# Minibinder substitutions against a Streptomyces serine protease

Target, a Streptomyces serine protease: MLAAAALLTCAAPAHAAPRPTGPDNWLYLTVGPGETPSVTAQGTLLLCDPPQGHRRAADACAELEAADGRIAGIPPKDVFCTMVHAPVTVQARGVWRGRPVAYTETFPNACVMAARTGSVFTADEP

Starting binder: HEYKIIVKDDEDEDLKEVVKDVKEVLEEDEDFVYAVIIKLKSPSNFSFPGEDAEEIFDLIDEGYEVGPYGPYERNGKYYEVFLFRRKEQ

The predicted pose of the binder on its target:
């Protein structure tokens, strides 16, 4: 006769408190006319998890997730764009899953920009 | 420990309340060494001037780990708070 109480000890967790990760996925986004980045334009902060910060944040975050945060890896849309010469330059800077992101590209016009980058740079579109 | 709070709009009474809350966070967590507080355009549009963003990216370029920890809302105004952690060296 042995009353062995197997104690499931509720010991404090063995590992240290989770290291705070900064917000995992955010980008500051700018779109401006011309062939150089403009610091006179207001930019928009895009947050993911949850998507916040602009009207198409959910679509933009999904596109970025599928491309592992690489804007250049977003699959181009199959759309027809006219040959209007109205260059736009975009920038994105921030962090994606701890990796710094810096992206700049000039497109011949906004139609090509949207075809190549999806919803990412549509925050302040008229 | 030492910390700095950088504010891009200093004539706002609601901003002063956000600064007070941010101070409390910084005083209780020694890993945070900078905060940058920026006013957002609206709750659905997190736009702010590129000049203000340069403060954030200058610190990122120096190697600080950073993230937004807001937004903070006061009387219909919205603020984002970027907190920067001590460098790992």
């Amino acid at each position: 006769m042995l009353a062995a109480a197997a104690l499931l000890t509720c010991a404090a967790p063995a590992h240290a408190a989770p290291r705070p990760t900064g917000p995992d996925n955010w980008l500051y986004l700018t779109v401006g006319p011309g062939e150089t980045p403009s610091v006179t334009a207001q930019g928009t902060l895009l947050l993911c998890d949850p998507p916040q910060g602009h009207r198409r944040a959910a679509d933009a975050c999904a596109e970025l997730e599928a491309a592992d945060g690489r804007i250049a890896g977003i699959p181009p849309k199959d759309v027809f764009c006219t040959m209007v010469h109205a260059p736009v330059t975009v920038q994105a800077r921030g962090v994606w899953r701890g990796r710094p992101v810096a992206y700049t590209e000039t497109f011949p016009n906004a139609c090509v920009m949207a075809a190549r980058t999806g919803s990412v740079f549509t925050a302040d579109e008229p | 420990h030492e910390y700095k709070i950088i504010v891009k709009d200093d004539e706002d009474e609601d901003l002063k309340e956000v600064v007070k809350d941010v101070k409390e966070v910084l005083e209780e967590d020694e890993d945070f060494v900078y905060a940058v507080i920026i006013k957002l355009k609206s709750p659905s549009n997190f736009s702010f001037p590129g000049e203000d963003a340069e403060e954030i990216f200058d610190l990122i370029d120096e190697g600080y780990e950073v993230g937004p920890y807001g937004p903070y809302e006061r009387n219909g105004k919205y603020y984002e708070v970027f907190l920067f952690r001590r460098k790992e060296q």

All structures and outcomes here came from computational prediction, and none was confirmed by experiment.

## The surface around target W26 and L45

In trial 1, swapping I60E+P68W into the starting binder, the initial template, impaired predicted binding. Binder P68 had rested against target P23, W26 and L47, whereas tryptophan found no stable partner. Binder E60 still met target W26, but put a charge beside its ring. The pose shifted, and binder E80 and F82 left target L45 and W26, respectively. Either substitution could have disturbed this hydrophobic patch.

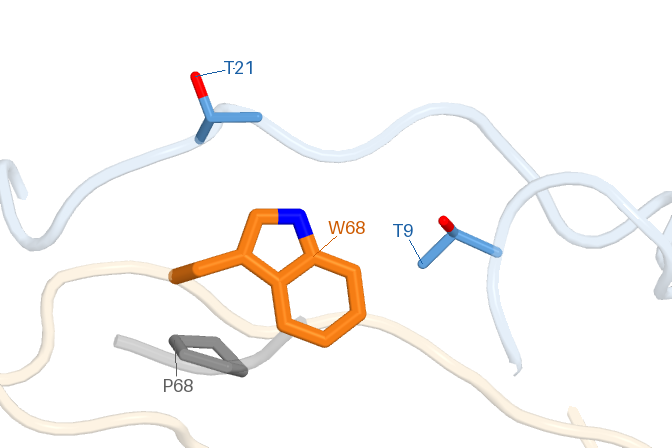
P68W near target T9 and T21, with the old binder overlaid on the new pose (old side chain gray, new orange, target residues blue). These views use one predicted model apiece and draw its polar contacts as dashes; only those that persist from model to model count as bonds in the text.

Following S47Y+I60V in trial 2, predicted binding was reduced. Binder S47 had hydrogen-bonded to target T44; tyrosine bonded to target Q42 instead and lay across G43, T44 and E125. The shorter valine at binder position 60 no longer reached target W26, although binder V66 moved against it. Either lost interaction may have outweighed the new ones.

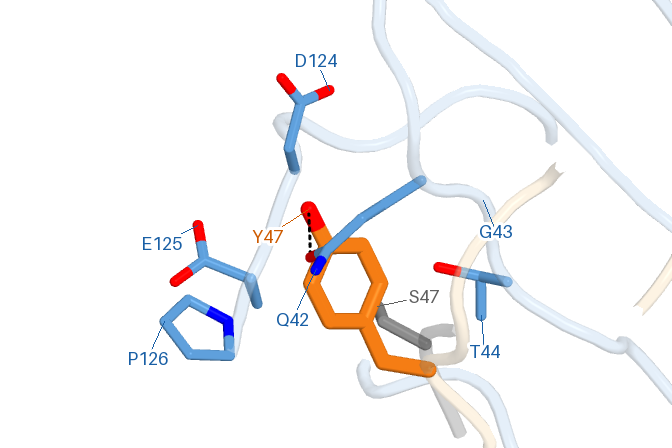
S47Y with target Q42, G43, T44 and E125.

Trial 3 made E51S+E80F, which kept predicted affinity about the same. Binder position 51 only grazed target V39 before and after. Binder F80 retained the contact with target L45 and added L47, a reasonable hydrophobic match that brought no evident benefit.

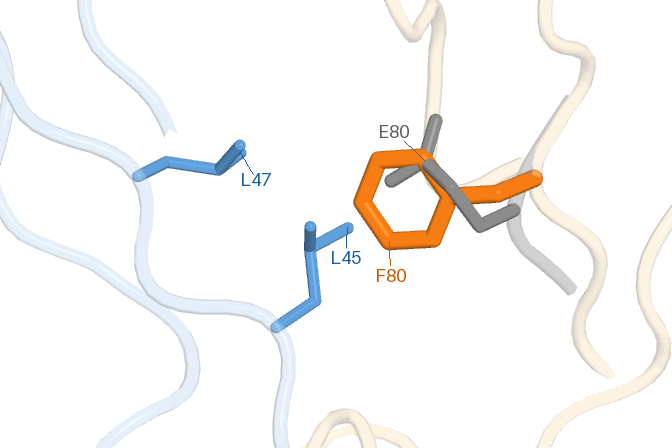
E80F with target L45 and L47.

## The binder's framework and the rim near target R93

Introduced in trial 4, D29N did not appreciably alter modelled binding. Neither side chain at this binder loop position held a consistent contact with the target.

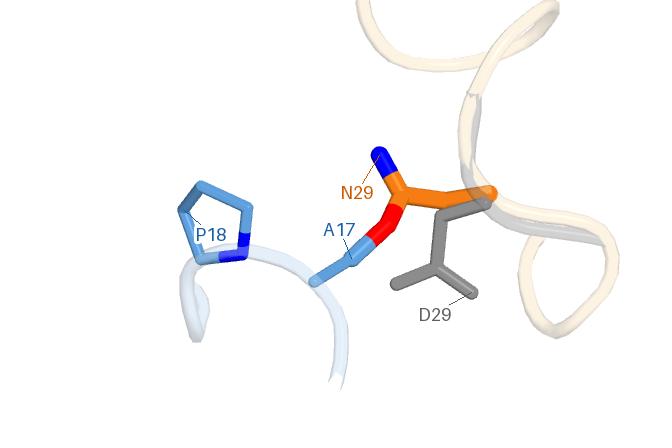
D29N near target A17 and P18, with the old binder overlaid on the new pose.

After V36Y in trial 5, predicted binding was essentially unaltered. This position in the binder's second strand lay outside the interface, and the larger ring did not reach the target either.

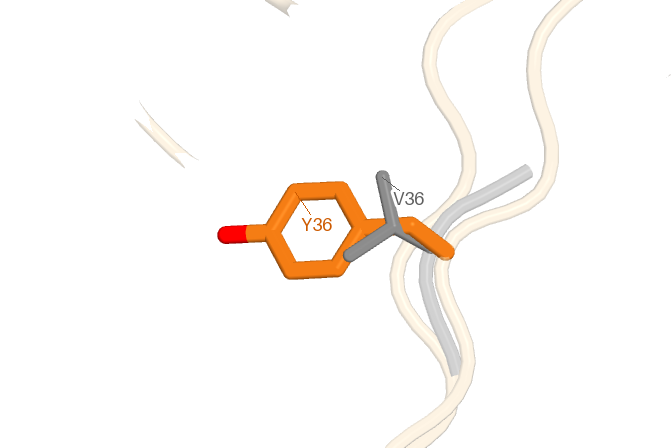
V36Y, with no target residue close enough to draw.

In trial 6, N45R+F57Y lowered predicted affinity. F57, on the binder's second helix, had leaned against target W26, Y28 and R93; tyrosine lost W26 as the pose shifted. Binder R45 hydrogen-bonded to the backbone of target A123 but also lay against target R55. The lost aromatic contact or the neighbouring positive charges could explain the decline.

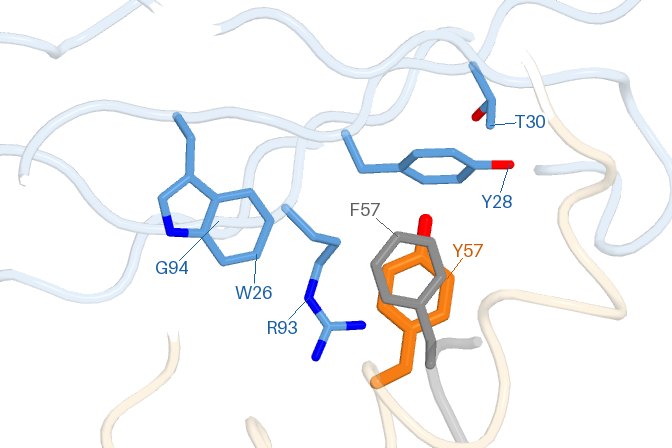
F57Y with target W26, Y28 and R93.

Placed in the template in trial 7, I60M+G67P left computed binding about level. Methionine preserved the contact with target W26, while binder P67 only brushed target P20. Binder Y72 gained target A17 and binder P68 lost target L47, changes that may have cancelled out.

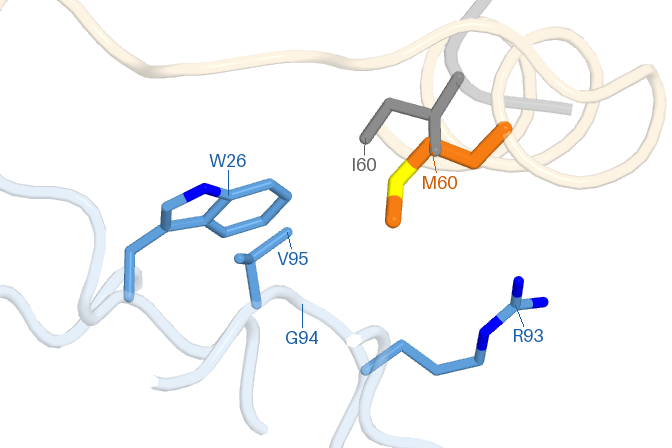
I60M with target W26, R93, G94 and V95.

Following V7P+I56V in trial 8, expected binding was much the same. Binder position 7 stayed clear of the target and position 56 merely skimmed target W26, so little changed at the interface.

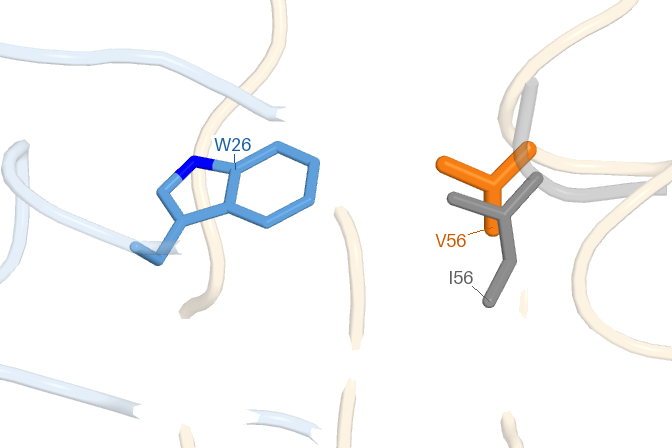
I56V with target W26.

Trial 9 made E65W, which kept predicted affinity roughly unchanged. The tryptophan, on the binder's fourth strand, gained a contact with target G98, but binder E80 lost target L45. The salt bridge to target R93 passed from binder D61 to E54, so contacts appeared to be traded without net gain.

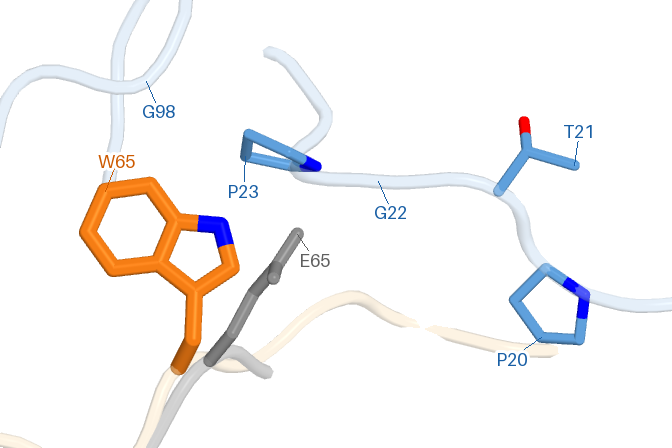
E65W with target P20 to P23 and G98.

## The helix over target Y28 and the neighbouring loop

Swapped in for trial 10, A53E+Y69I severely impaired predicted binding. The binder could not be placed reliably, so its new contacts were unknown. Binder A53 had sat against target Y28, and binder Y69 had lightly touched target T21 and G22. A longer, charged side chain may have fitted poorly against Y28, though Y69I could also have contributed.

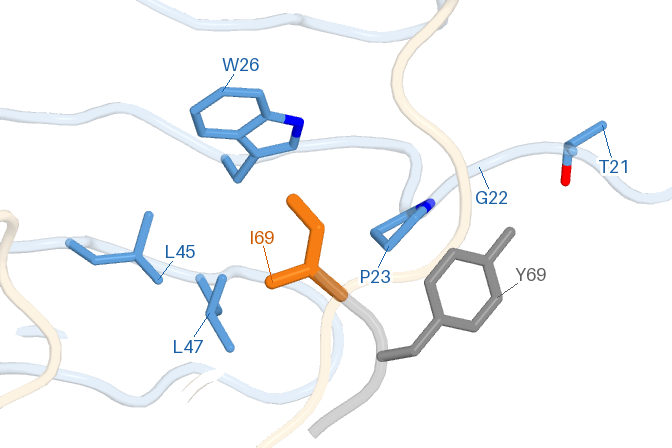
Y69I, with the variant overlaid on the earlier pose, near target T21, G22, P23, W26, L45 and L47.

After A53Y+V66F in trial 11, modelled binding was greatly reduced. Binder Y53 contacted target Y28 and L45, and binder F66 met target W26, but binder E80 and F82 lost their respective contacts with L45 and W26. The added bulk may have wedged the surfaces apart. Trials 10 and 11 both suggested that position 53 should stay small, although neither isolated it.

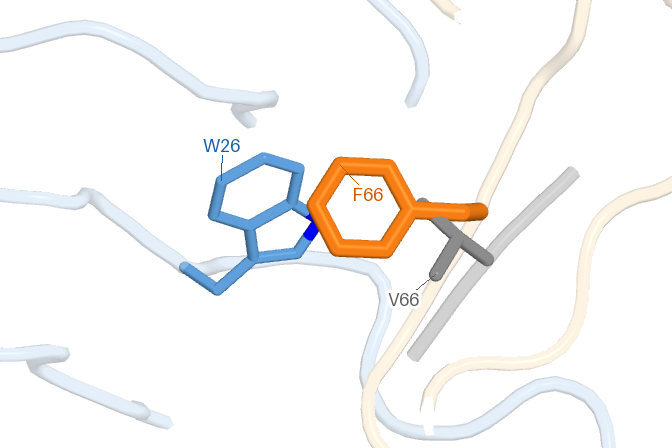
V66F with target W26.

In trial 12, S44N left predicted affinity about where it was. The pose shifted, but this binder loop position remained only marginally in touch with target G53 and H54. The starting binder was still the template.

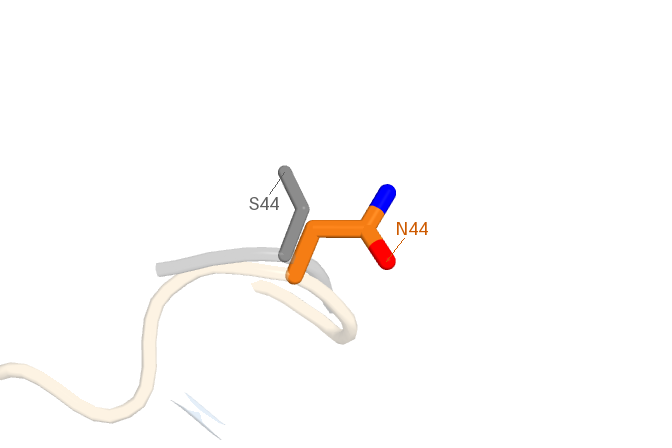
S44N, with no target residue close enough to draw.

## The target's P20 loop and W26

Introduced in trial 13, F32Y+G67L boosted predicted binding, and the variant became the template. Binder G67 had only skimmed target P23 and W26; leucine supplied a nonpolar side chain that settled against the ring of target P20. Binder position 32 had no stable contact before or after, making leucine the more obvious explanation, although it was not tested alone.

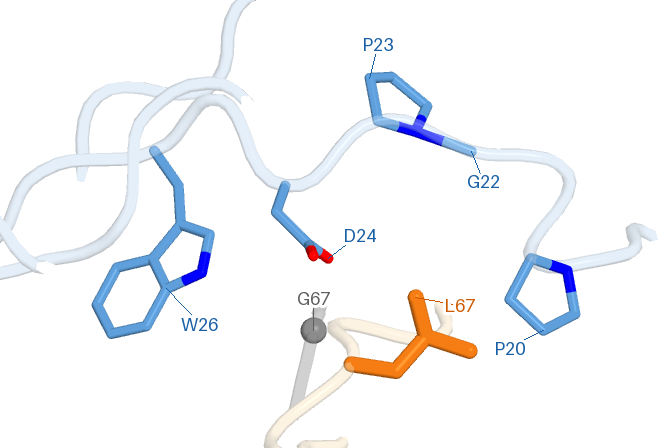
G67L with target P20, G22, P23, D24 and W26.

Following D29N+I60M in trial 14, predicted binding was enhanced, and both substitutions were carried forward. Binder M60 lay against target W26 as isoleucine had, binder N29 made no lasting contact, and binder Y69 lost target R19. These contacts did not explain the gain. Both substitutions had appeared in neutral trials, so their combination or the changed template may have mattered.

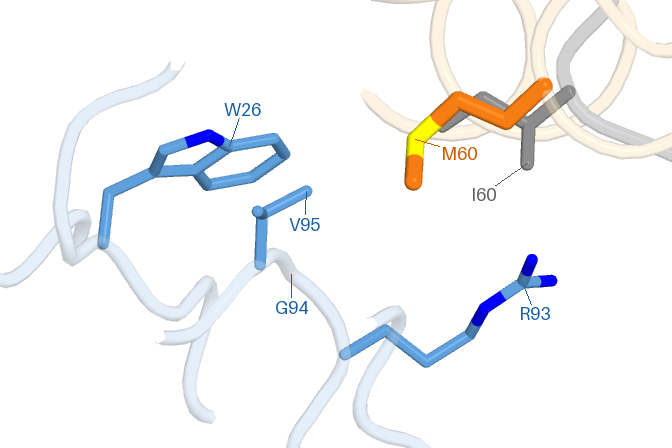
I60M with target W26, R93, G94 and V95.

## The strand pairing near target L45 and the binder's loops

Trial 15 made S44Y+F82Y, which lowered predicted affinity. Binder position 44 stayed at the fringe of target G53, H54 and R55. Binder F82 had spanned target W26 and L45, whereas tyrosine kept only W26. Its hydroxyl may have suited this nonpolar site poorly, though an effect of S44Y was not excluded.

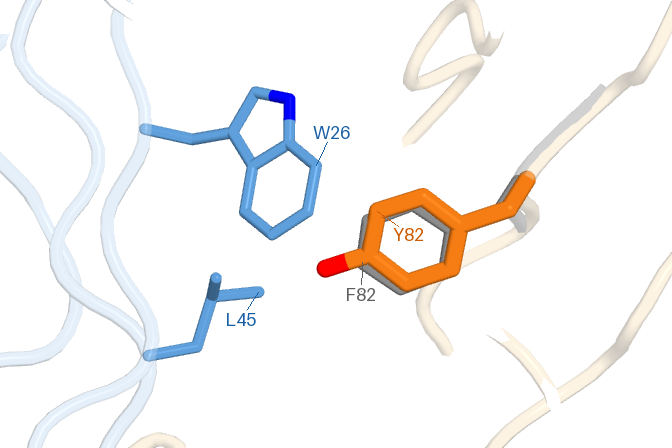
F82Y with target W26 and L45.

Swapped into the template in trial 16, V25R+F48V weakened computed binding. Binder position 25 had no persistent contact in either form. Binder V48 kept the backbone hydrogen bonds to target Y28 and G43 and still touched Y28, but lost L45. Hydrogen bonds from binder S47 to target T44 and from the binder's P49 backbone to target Y28 also disappeared, suggesting that phenylalanine helped seat this strand.

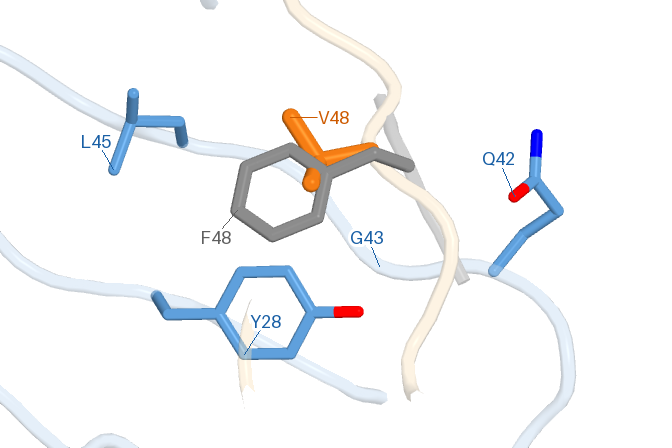
F48V with target Y28, Q42, G43 and L45.

After N29D+F48L in trial 17, predicted binding was sharply reduced. The losses seen with valine recurred, and binder E80 also left target L45. An aliphatic side chain again appeared a poor replacement for the ring. The reversion at binder position 29 showed no direct contact, but it undid part of trial 14 and may have deepened the drop.

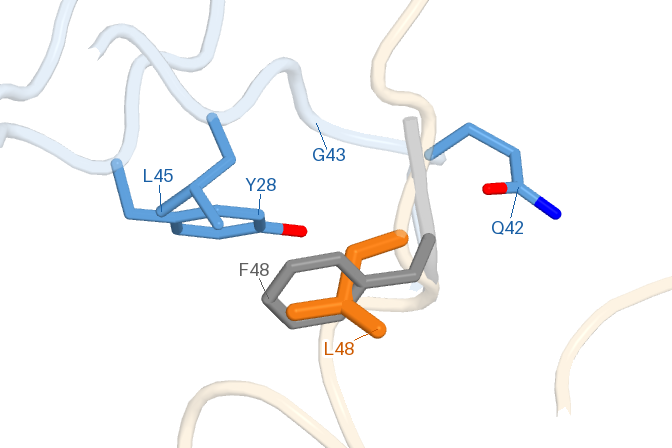
F48L with target Y28, Q42, G43 and L45.

In trial 18, L40I raised predicted affinity and was kept. Neither residue at this binder loop position engaged the target. Elsewhere, binder D31 formed a salt bridge with target R19, and binder L67 and P68 gained target T21 and P23, respectively. Binder F48 lost target L45, and binder F82 lost target W26. The benefit was probably indirect, perhaps an adjustment of the fold toward the target's P20 loop.

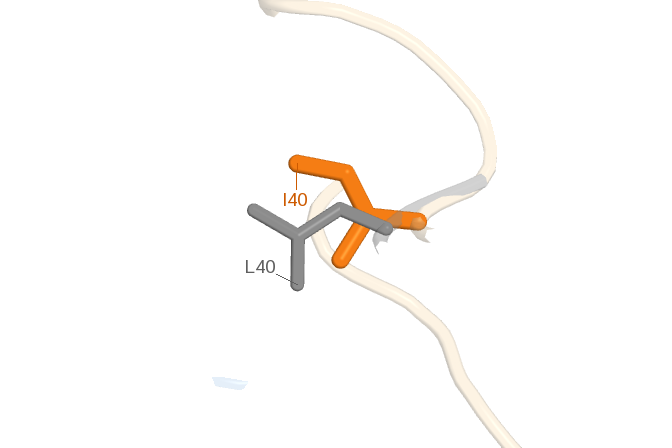
L40I, with no target residue close enough to draw.

## The interface as a whole

The best design came from trial 18 and carried D29N+F32Y+L40I+I60M+G67L. It was predicted to bind far better than the starting binder, with a confidently modelled interface.

Final binder: HEYKIIVKDDEDEDLKEVVKDVKEVLEENEDYVYAVIIKIKSPSNFSFPGEDAEEIFDLMDEGYEVLPYGPYERNGKYYEVFLFRRKEQ

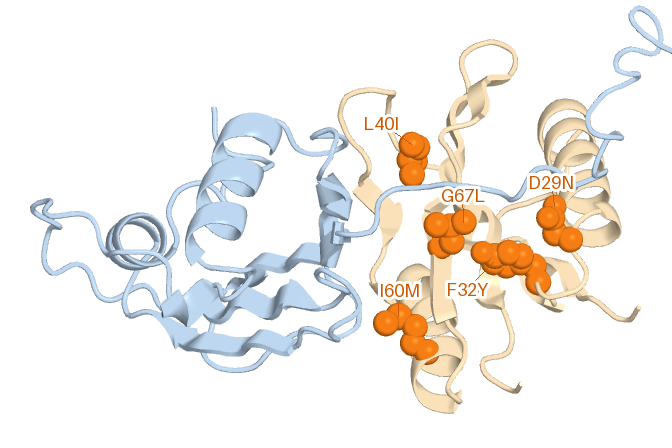
The final complex, with the target pale blue, the binder pale orange and side chains that differ from the start as orange spheres.

The predictions favored keeping the binder's segment from F46 to G50, whose backbone hydrogen-bonded to target Y28, A41, G43, L45 and G53. The preferred arrangement had phenylalanine at binder positions 46 and 48, serine at 47 facing target T44, and a small residue at 53 over target Y28. Nonpolar binder F57, M60, V66, P68 and F82 covered the patch formed by target W26, L45 and L47, while the binder's acidic D61 paired with target R93.

They also favored enclosing the target's P20 loop, with leucine at binder position 67, an acid at 31 opposite target R19, and isoleucine at 40 in indirect support. In the final model, binder V25, N29, Y32, Y69 and L83 also touched target P20, although positions 25, 29 and 32 had shown no stable contact in their own trials.

The changes to avoid, all inferred from paired substitutions, were bulk or charge at binder position 53, aliphatic replacements for F48, tyrosine at 47, 57 or 82, a shorter or charged residue at 60, and tryptophan at 68. Larger side chains that added contacts were generally not favored when established ones were lost.